Student: The target is the hydrogenase maturation factor HypA from Nitrosospira multiformis: MHEFSICQALITQVEQIAISHGALKVQSVKLRIGSLSGVELPLLEHAYPFASAGTLVEGSTLEIERAPLKVNCEACGLESEVKANLLTCRMCGSCLIRVVSGEELTLMSVELITT

The starting nanobody, numbered sequentially along its chain, is: QVQLQESGGGLVQPGSSLRLSCAASGFTFGDYYMHWVRQAPGKGPEWVSIIFDDGSRANYATSVKGRFSISRDNPSKTLYLQMNSLRPEDSAVYYCARDSEPNRIRIDYYGDFPYRGQGTQVTVSS

Structure prediction before any mutation:
């Protein structure tokens, strides 16, 4: 399952961070996820507690921030926010666009308990 | 009122050292984990380092590990950052930041710290 493997990689990274800071427990983890990341949020949220079980990350809160899908138009030079199913410039309608954000799956922050 | 005031920045050559200071007031300094965060021109903020409330442990971003050393003096309510072997990519405004709560660490890799000072400019250029 794609989302479970993503959770496993995330949990490994966060546990290493927690260990490096001498943490007793991970309280929360915040991700930024774009609509072109290929991640189904409900599946990710469902997999998270199973992937974290037995680790320092178990029982932590997973917070997800959506990243907007933004493109730069090579025809008119403007940046605009678009939908994943309509990758065209909102100003001029050109399909000559470059994605500048919205593909990311990024660890934004961790909250650790040390005492 | 939480107040944090950074100082010690300047213009230096690559390979040089600088020591930044941060004077803290308006809270019990020794109860809080403290951070350094930096922001280069045209970029978002970047977490640099943390030091524990009692000064017993410290950690660093990979980009500065081995070159920077964080320390604190709780009686004088002062946080320090010793920056050695400076590179042009270290050029940024440096902010000291307080963690939100005692006995917790919140590391925001994109520098979202509500309790921070106005910053001190470090410029490394030949």
């Amino acid at each position: 399952m794609h989302e479970f493997s993503i959770c496993q990689a995330l949990i490994t990274q966060v546990e290493q961070i927690a260990i490096s800071h001498g943490a007793l427990k991970v309280q929360s983890v915040k991700l930024r996820i774009g609509s072109l990341s290929g991640v189904e949020l409900p599946l990710l949220e469902h997999a998270y507690p199973f992937a974290s079980a037995g680790t320092l990350v178990e029982g932590s809160t997973l917070e997800i921030e959506r990243a907007p899908l933004k493109v730069n138009c090579e025809a008119c030079g403007l940046e605009s926010e678009v939908k994943a199913n309509l990758l065209t410039c909102r100003m001029c309608g050109s399909c000559l666009i470059r994605v500048v954000s919205g593909e990311e799956l990024t660890l934004m922050s961790v909250e650790l308990i040390t005492t | 009122q939480v107040q944090l005031q950074e100082s010690g920045g300047g213009l230096v050559q690559p390979g040089s050292s600088l020591r930044l200071s941060c004077a803290a007031s308006g809270f019990t300094f020794g109860d809080y984990y403290m951070h350094w965060v930096r922001q280069a021109p045209g970029k978002g903020p970047e977490w640099v380092s943390i030091i524990f409330d009692d000064g017993s442990r410290a950690n660093y971003a990979t980009s500065v590990k081995g070159r920077f050393s964080i320390s604190r003096d709780n009686p004088s309510k002062t946080l320090y950052l010793q920056m050695n072997s400076l590179r042009p990519e270290d050029s940024a405004v440096y902010y000291c930041a307080r963690d939100s709560e005692p006995n917790r660490i919140r590391i925001d890799y994109y520098g979202d710290f509500p309790y921070r000072g106005q910053g001190t400019q470090v410029t490394v250029s030949s």

Tutor: Every structure and outcome here comes from computational prediction, not from measurement.

Student: True or false: the binder's Arg57Ile variant binds less tightly than the starting design.

Tutor: True, it is predicted to bind less tightly. Arg57 in CDR2 grazes target His21 and Gly22, while isoleucine makes no steady contact. Binder Asn59 also loses its hold on target Ser20 and His21, which may outweigh new packing elsewhere.

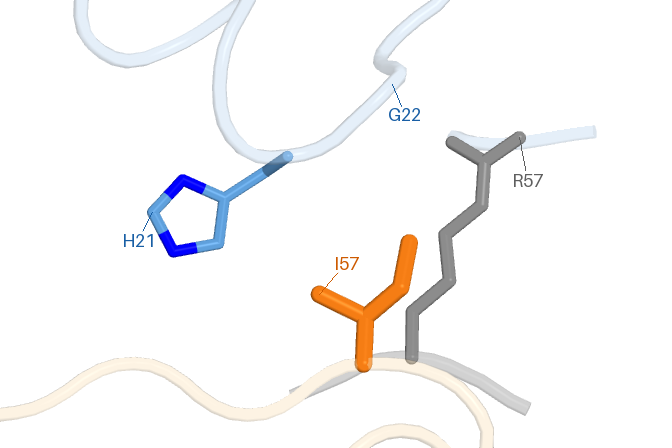
Arg57Ile beside target His21 and Gly22, with the old side chain gray, the new one orange and target residues blue. Throughout, dashed lines are the polar contacts of just the one model drawn; the text counts only contacts that most of the models share.

Student: How do Asn103Val and Arg104His together affect recognition?

Tutor: Predicted recognition suffers. In CDR3, position 103 loses a backbone-to-backbone hydrogen bond with target Thr114, and position 104 trades its salt bridge with target Glu111 for hydrogen bonds to that residue and Gln27. Mostly uncharged histidine may suit the glutamate less well, but either substitution could be responsible.

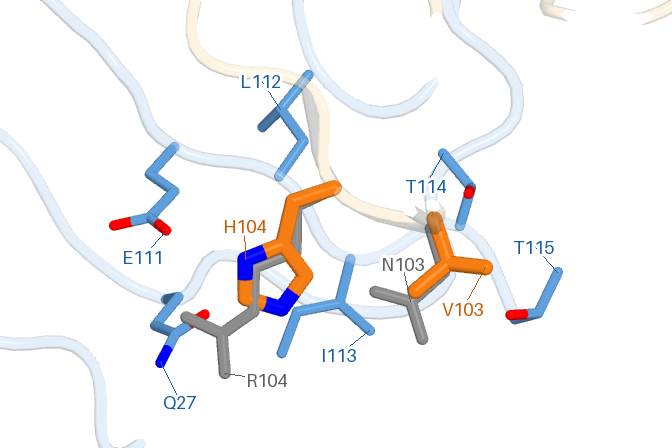
Arg104His and Asn103Val with target Gln27, Glu111 and Thr114.

Student: Is Arg57Gln with Tyr110Trp bad news for binding?

Tutor: Yes, very bad news in the prediction. Gln57 has no steady contact, while Trp110 in CDR3 lies against target Thr106 and Met108 as tyrosine does. The contacts don't explain so large a drop.

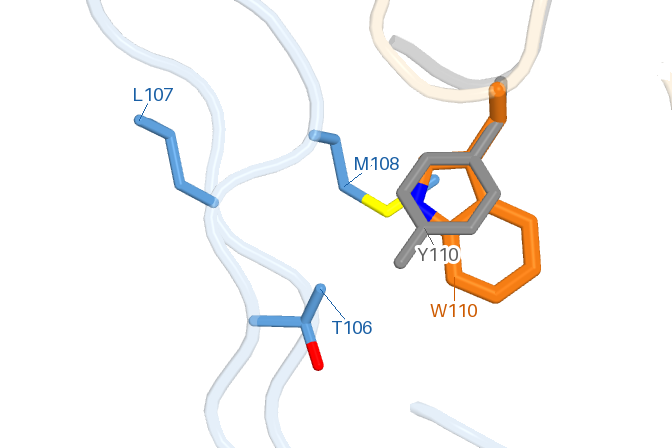
Tyr110Trp with target Thr106, Leu107 and Met108.

Student: True or false: Ile107Leu weakens binding relative to the running best.

Tutor: False; predicted binding is tighter, and this becomes the running best. The CDR3 leucine keeps the packing against target His21 and the backbone hydrogen bond with target Val110, though it no longer rests against that valine. Binder Arg104 gains contact with target Ile113. Moving the side chain's branch outward may let the loop settle better.

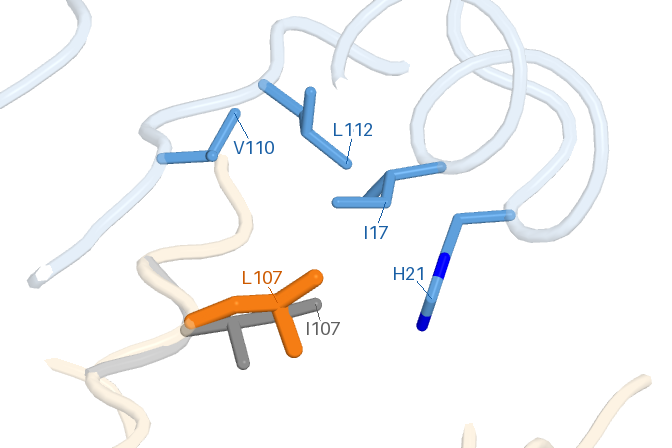
Ile107Leu among target Ile17, His21, Val110 and Leu112.

Student: What do Arg57Ile and Phe113Tyr do to recognition?

Tutor: It looks essentially the same in the model, so neither is kept. In the running best, Arg57 hydrogen-bonds to the backbone of target Ser20 and leans on His21. Isoleucine gives up both, and CDR3 position 113 has no steady contact either way.

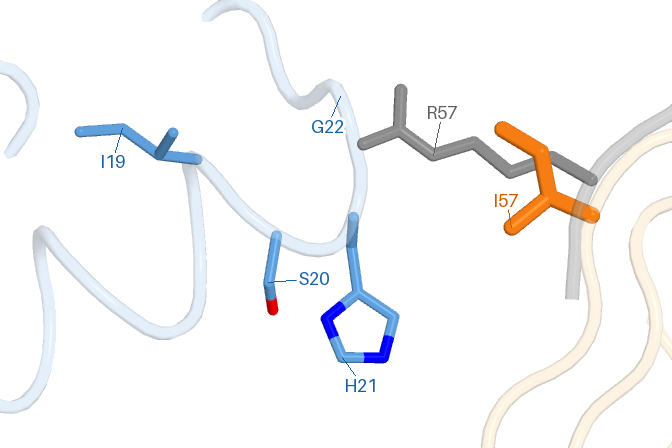
Arg57Ile near target Ser20 and His21.

Student: Are Asn59Tyr, Arg104Tyr and Ile105Lys bad news?

Tutor: Yes, predicted binding is far worse, and the binder cannot be placed reliably. Beforehand, Asn59 in CDR2 holds target Ser20 and His21, Arg104 pairs with target Glu111, and Ile105 nestles among target His21, Leu112 and Thr114. Burying a charged lysine there could be costly, as could losing the salt bridge, but this round cannot separate the causes.

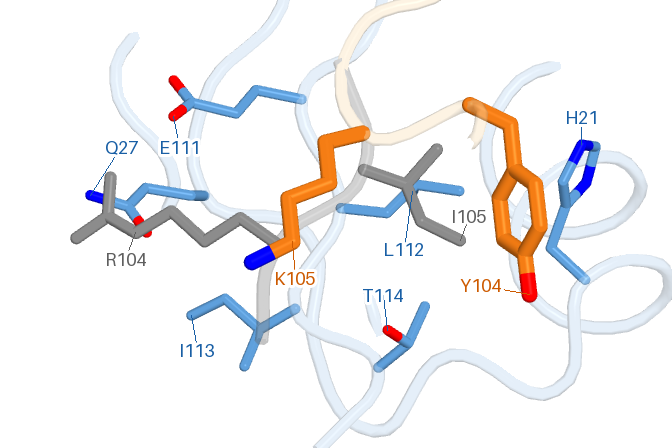
Ile105Lys and Arg104Tyr with target His21, Glu111, Leu112 and Thr114.

Student: True or false: the variant with Ala58Thr and Phe113Tyr binds less tightly.

Tutor: False; it is predicted to bind slightly more tightly, and both substitutions join the running best. Neither position 58 in CDR2 nor position 113 touches the target steadily, before or after, so the contacts leave the gain unexplained.

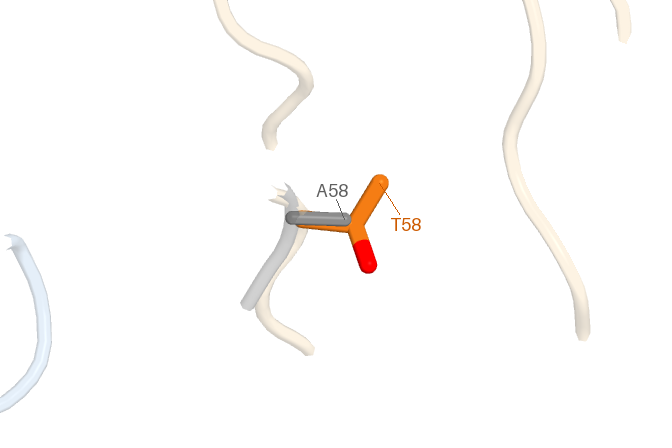
Ala58Thr, with no target residue close enough to draw.

Student: Help me understand the effect of Arg57Ile alone on this running best.

Tutor: Predicted recognition is about the same, and arginine stays. Isoleucine loses the hydrogen bond to target Ser20 and only brushes His21, while binder Tyr109 gains contact with target Ser109. Unlike in the first round, binder Asn59 keeps its contacts, which may explain the tolerance.

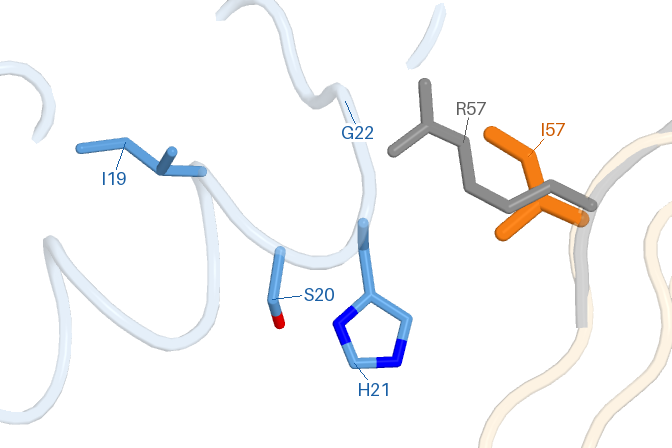
Arg57Ile alongside target Ile19 through Gly22.

Student: Is pairing Gly30Ser with Arg57Ile bad news?

Tutor: No, neither good nor bad by prediction, and the running best stands. Position 30 in CDR1 has no steady contact as either residue. Ile57 merely skims target Ser20 and His21, again suggesting that arginine's hydrogen bond is dispensable.

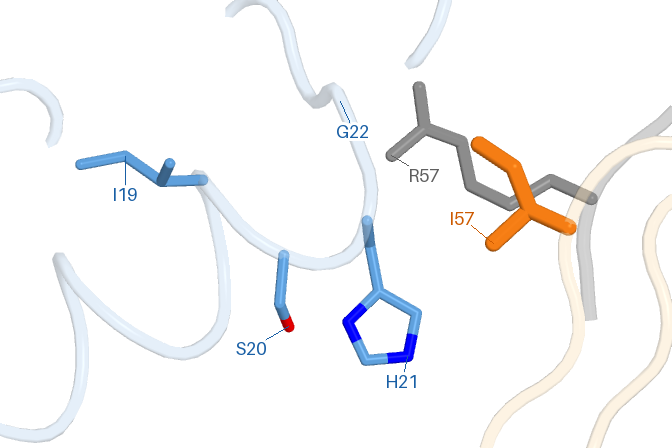
Arg57Ile next to target Ser20 and His21.

Student: True or false: Tyr33His with Arg57Ile loosens binding.

Tutor: True, modelled binding is weaker. Tyr33 in CDR1 hydrogen-bonds to target Thr114 and packs against it, whereas the shorter histidine hardly reaches it. Ile57 contacts target His21 but loses the bond to Ser20. Binder Arg106 also comes near target Lys30, where like charges may repel.

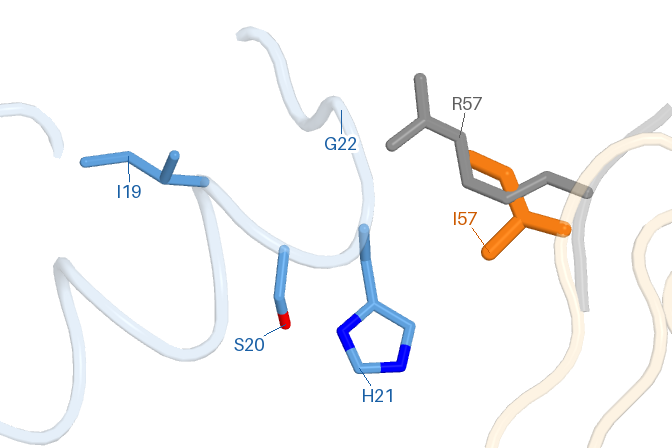
Arg57Ile with target Ile19, Ser20, His21 and Gly22.

Student: How does Asn103Asp affect recognition?

Tutor: Predicted recognition is essentially unchanged, so asparagine stays. Aspartate keeps the hydrogen bond to target Thr114 and adds one between the backbones. Both use the binder's main chain, which may be why a similarly sized side chain serves equally well.

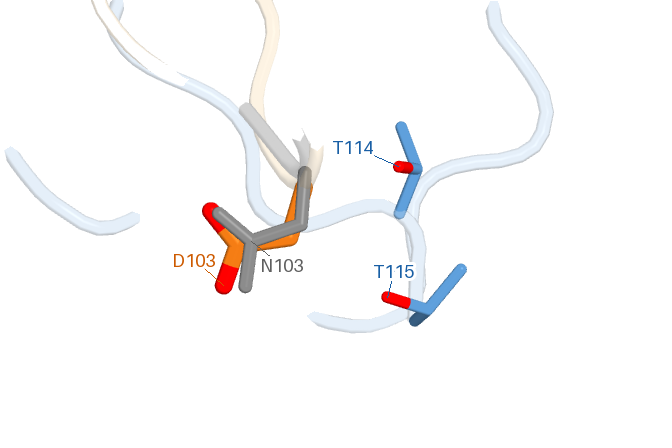
Asn103Asp beside target Thr114 and Thr115.

Student: Do Asn103Leu, Asp108Ser and Tyr110Val spell bad news?

Tutor: Yes, computed binding is far worse. Leu103 loses the hydrogen bond to target Thr114, Ser108 only grazes target Ser109 where aspartate packs, and Val110 keeps target Met108 but loses Thr106. Contacts shift in CDR1 and CDR2 too, suggesting a wider disturbance that no single substitution can be blamed for.

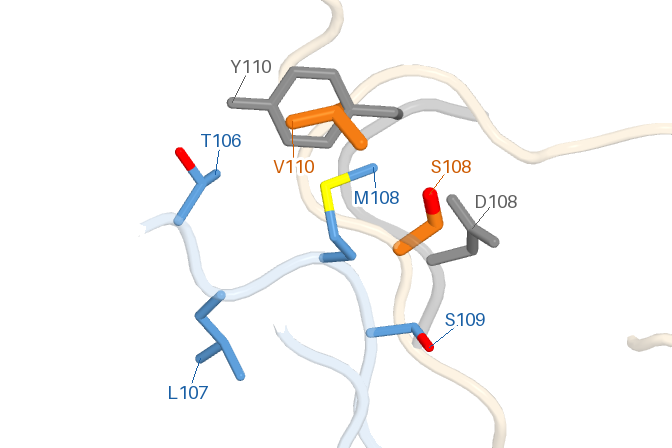
Tyr110Val and Asp108Ser with target Thr106 through Ser109.

Student: True or false: combining Arg104Trp, Ile105Thr and Tyr109Thr weakens binding.

Tutor: True, predicted binding is far weaker, with no trustworthy placement of the binder. The substitutions remove the charge that pairs with target Glu111, the hydrophobic side chain against target His21 and Thr114, and the ring against target Leu107. Together, these CDR3 side chains probably help anchor the loop.

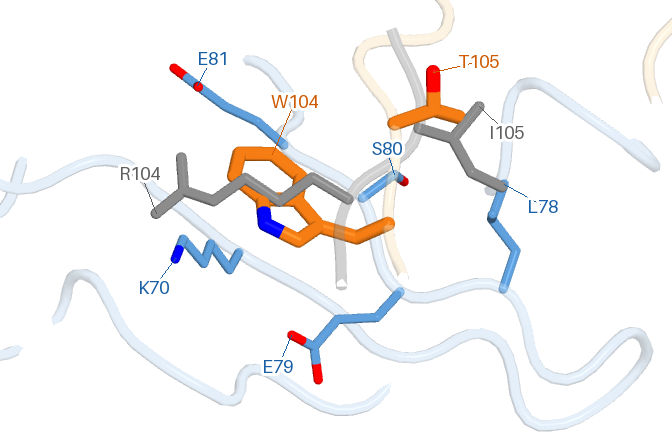
Arg104Trp and Ile105Thr, with the old binder laid onto the new pose, near target Lys70 and Leu78 through Glu81.

Student: What does Tyr33His alone do to recognition?

Tutor: It looks about the same in the prediction, and tyrosine stays. Histidine again gives up the hydrogen bond and packing at target Thr114, while binder Arg104 gains a bond to target Gln27. So Tyr33His and Arg57Ile are each tolerated on this running best but costly together, perhaps because either original contact can cover for the other.

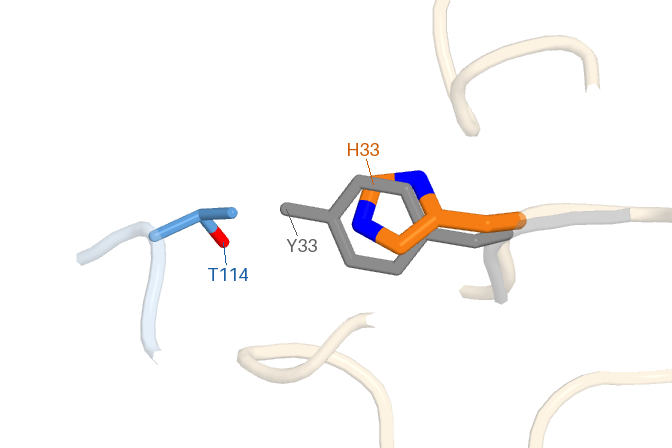
Tyr33His beside target Thr114.

Student: Are Phe52Leu, Arg57Ile and Tyr110Gly bad news?

Tutor: No, slightly good news for predicted binding, and all three enter the running best. Leu52 in CDR2 only brushes target His21, where phenylalanine packs. Ile57 rests against that histidine without arginine's bond to target Ser20. Gly110 gives up nearly all contact with target Thr106 and Met108. These losses don't explain a gain, but they suggest neither ring is essential.

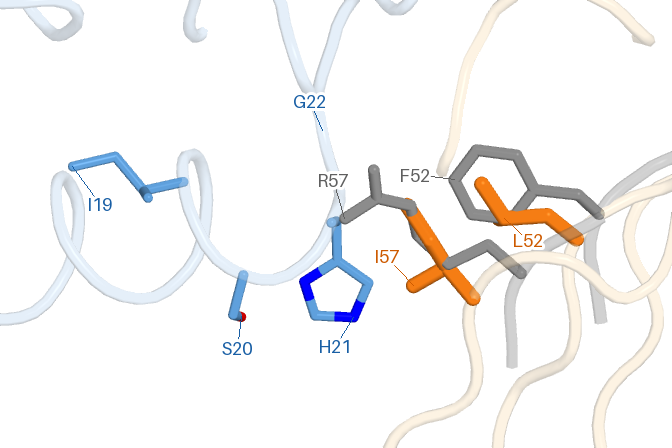
Arg57Ile and Phe52Leu near target Ser20 and His21.

Student: True or false: the variant with Tyr33Ala, Leu107Ile and Tyr109Gln binds less tightly.

Tutor: True, it is expected to bind less tightly. Ala33 loses target Thr114. Gln109 keeps its backbone bond with target Met108 but packs there instead of on target Leu107, and binder Asn59 loses its bond to target Ser20. Binder Ile107 retains leucine's contacts, though it reverses an earlier favorable substitution. Any of the three could contribute.

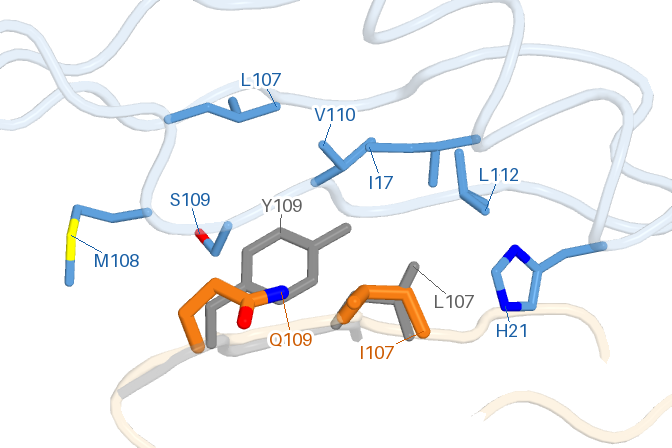
Leu107Ile and Tyr109Gln with target His21, Leu107, Met108 and Val110.

Student: How does recognition respond to Gly30Ser, Tyr33His and Ser100Thr?

Tutor: Predicted recognition is essentially the same, so none is kept. Position 30 and CDR3 position 100 make no steady contact before or after. His33 scarcely reaches target Thr114, and that loss is tolerated here even with Ile57 present, so the pair's cost seems to depend on the surrounding sequence.

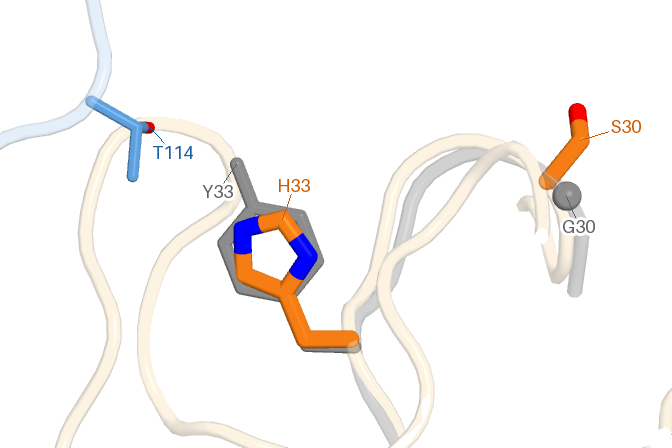
Tyr33His and Gly30Ser with target Thr114.

Student: Which design is best overall?

Tutor: The one carrying Phe52Leu, Arg57Ile, Ala58Thr, Ile107Leu, Tyr110Gly and Phe113Tyr. Its modelled interface is confident, and its predicted binding is far better than the starting design's.

Its sequence is: QVQLQESGGGLVQPGSSLRLSCAASGFTFGDYYMHWVRQAPGKGPEWVSIILDDGSITNYATSVKGRFSISRDNPSKTLYLQMNSLRPEDSAVYYCARDSEPNRIRLDYGGDYPYRGQGTQVTVSS

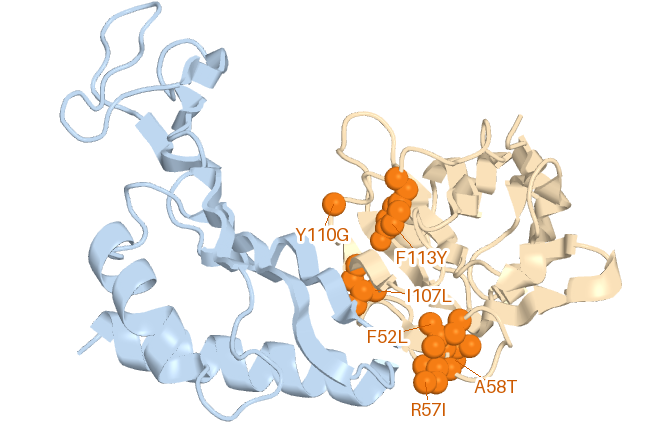
The whole final complex, with the target pale blue, the binder pale orange and side chains that differ from the start as orange spheres.

Student: What does this target want from a binder?

Tutor: The predictions favor a CDR3 running along the target's strand and the loop after it, with binder positions 103, 105, 107 and 109 making backbone hydrogen bonds to target Thr114, Leu112, Val110 and Met108 respectively. They favor asparagine or aspartate at 103, arginine at 104 for target Glu111, and hydrophobic Ile105 and Leu107 against target His21. Binder Asp108 rests on target Ser109, and binder Tyr109 on target Leu107. Leucine at binder 107 is the only gain isolated to one substitution; most other preferences are inferred from combinations.

At the target's helix, binder Ile50 and Ile57 pack around His21, while polar Asn59 hydrogen-bonds to that histidine and the backbone of target Ser20. Binder Tyr33 holds target Thr114, though histidine can sometimes replace it, and binder position 110 can do without a side chain.

The predictions argue against replacing the charge at 104 and the hydrophobic residue at 105 together, against disturbing Asn59, and against assuming that substitutions harmless alone stay harmless in combination.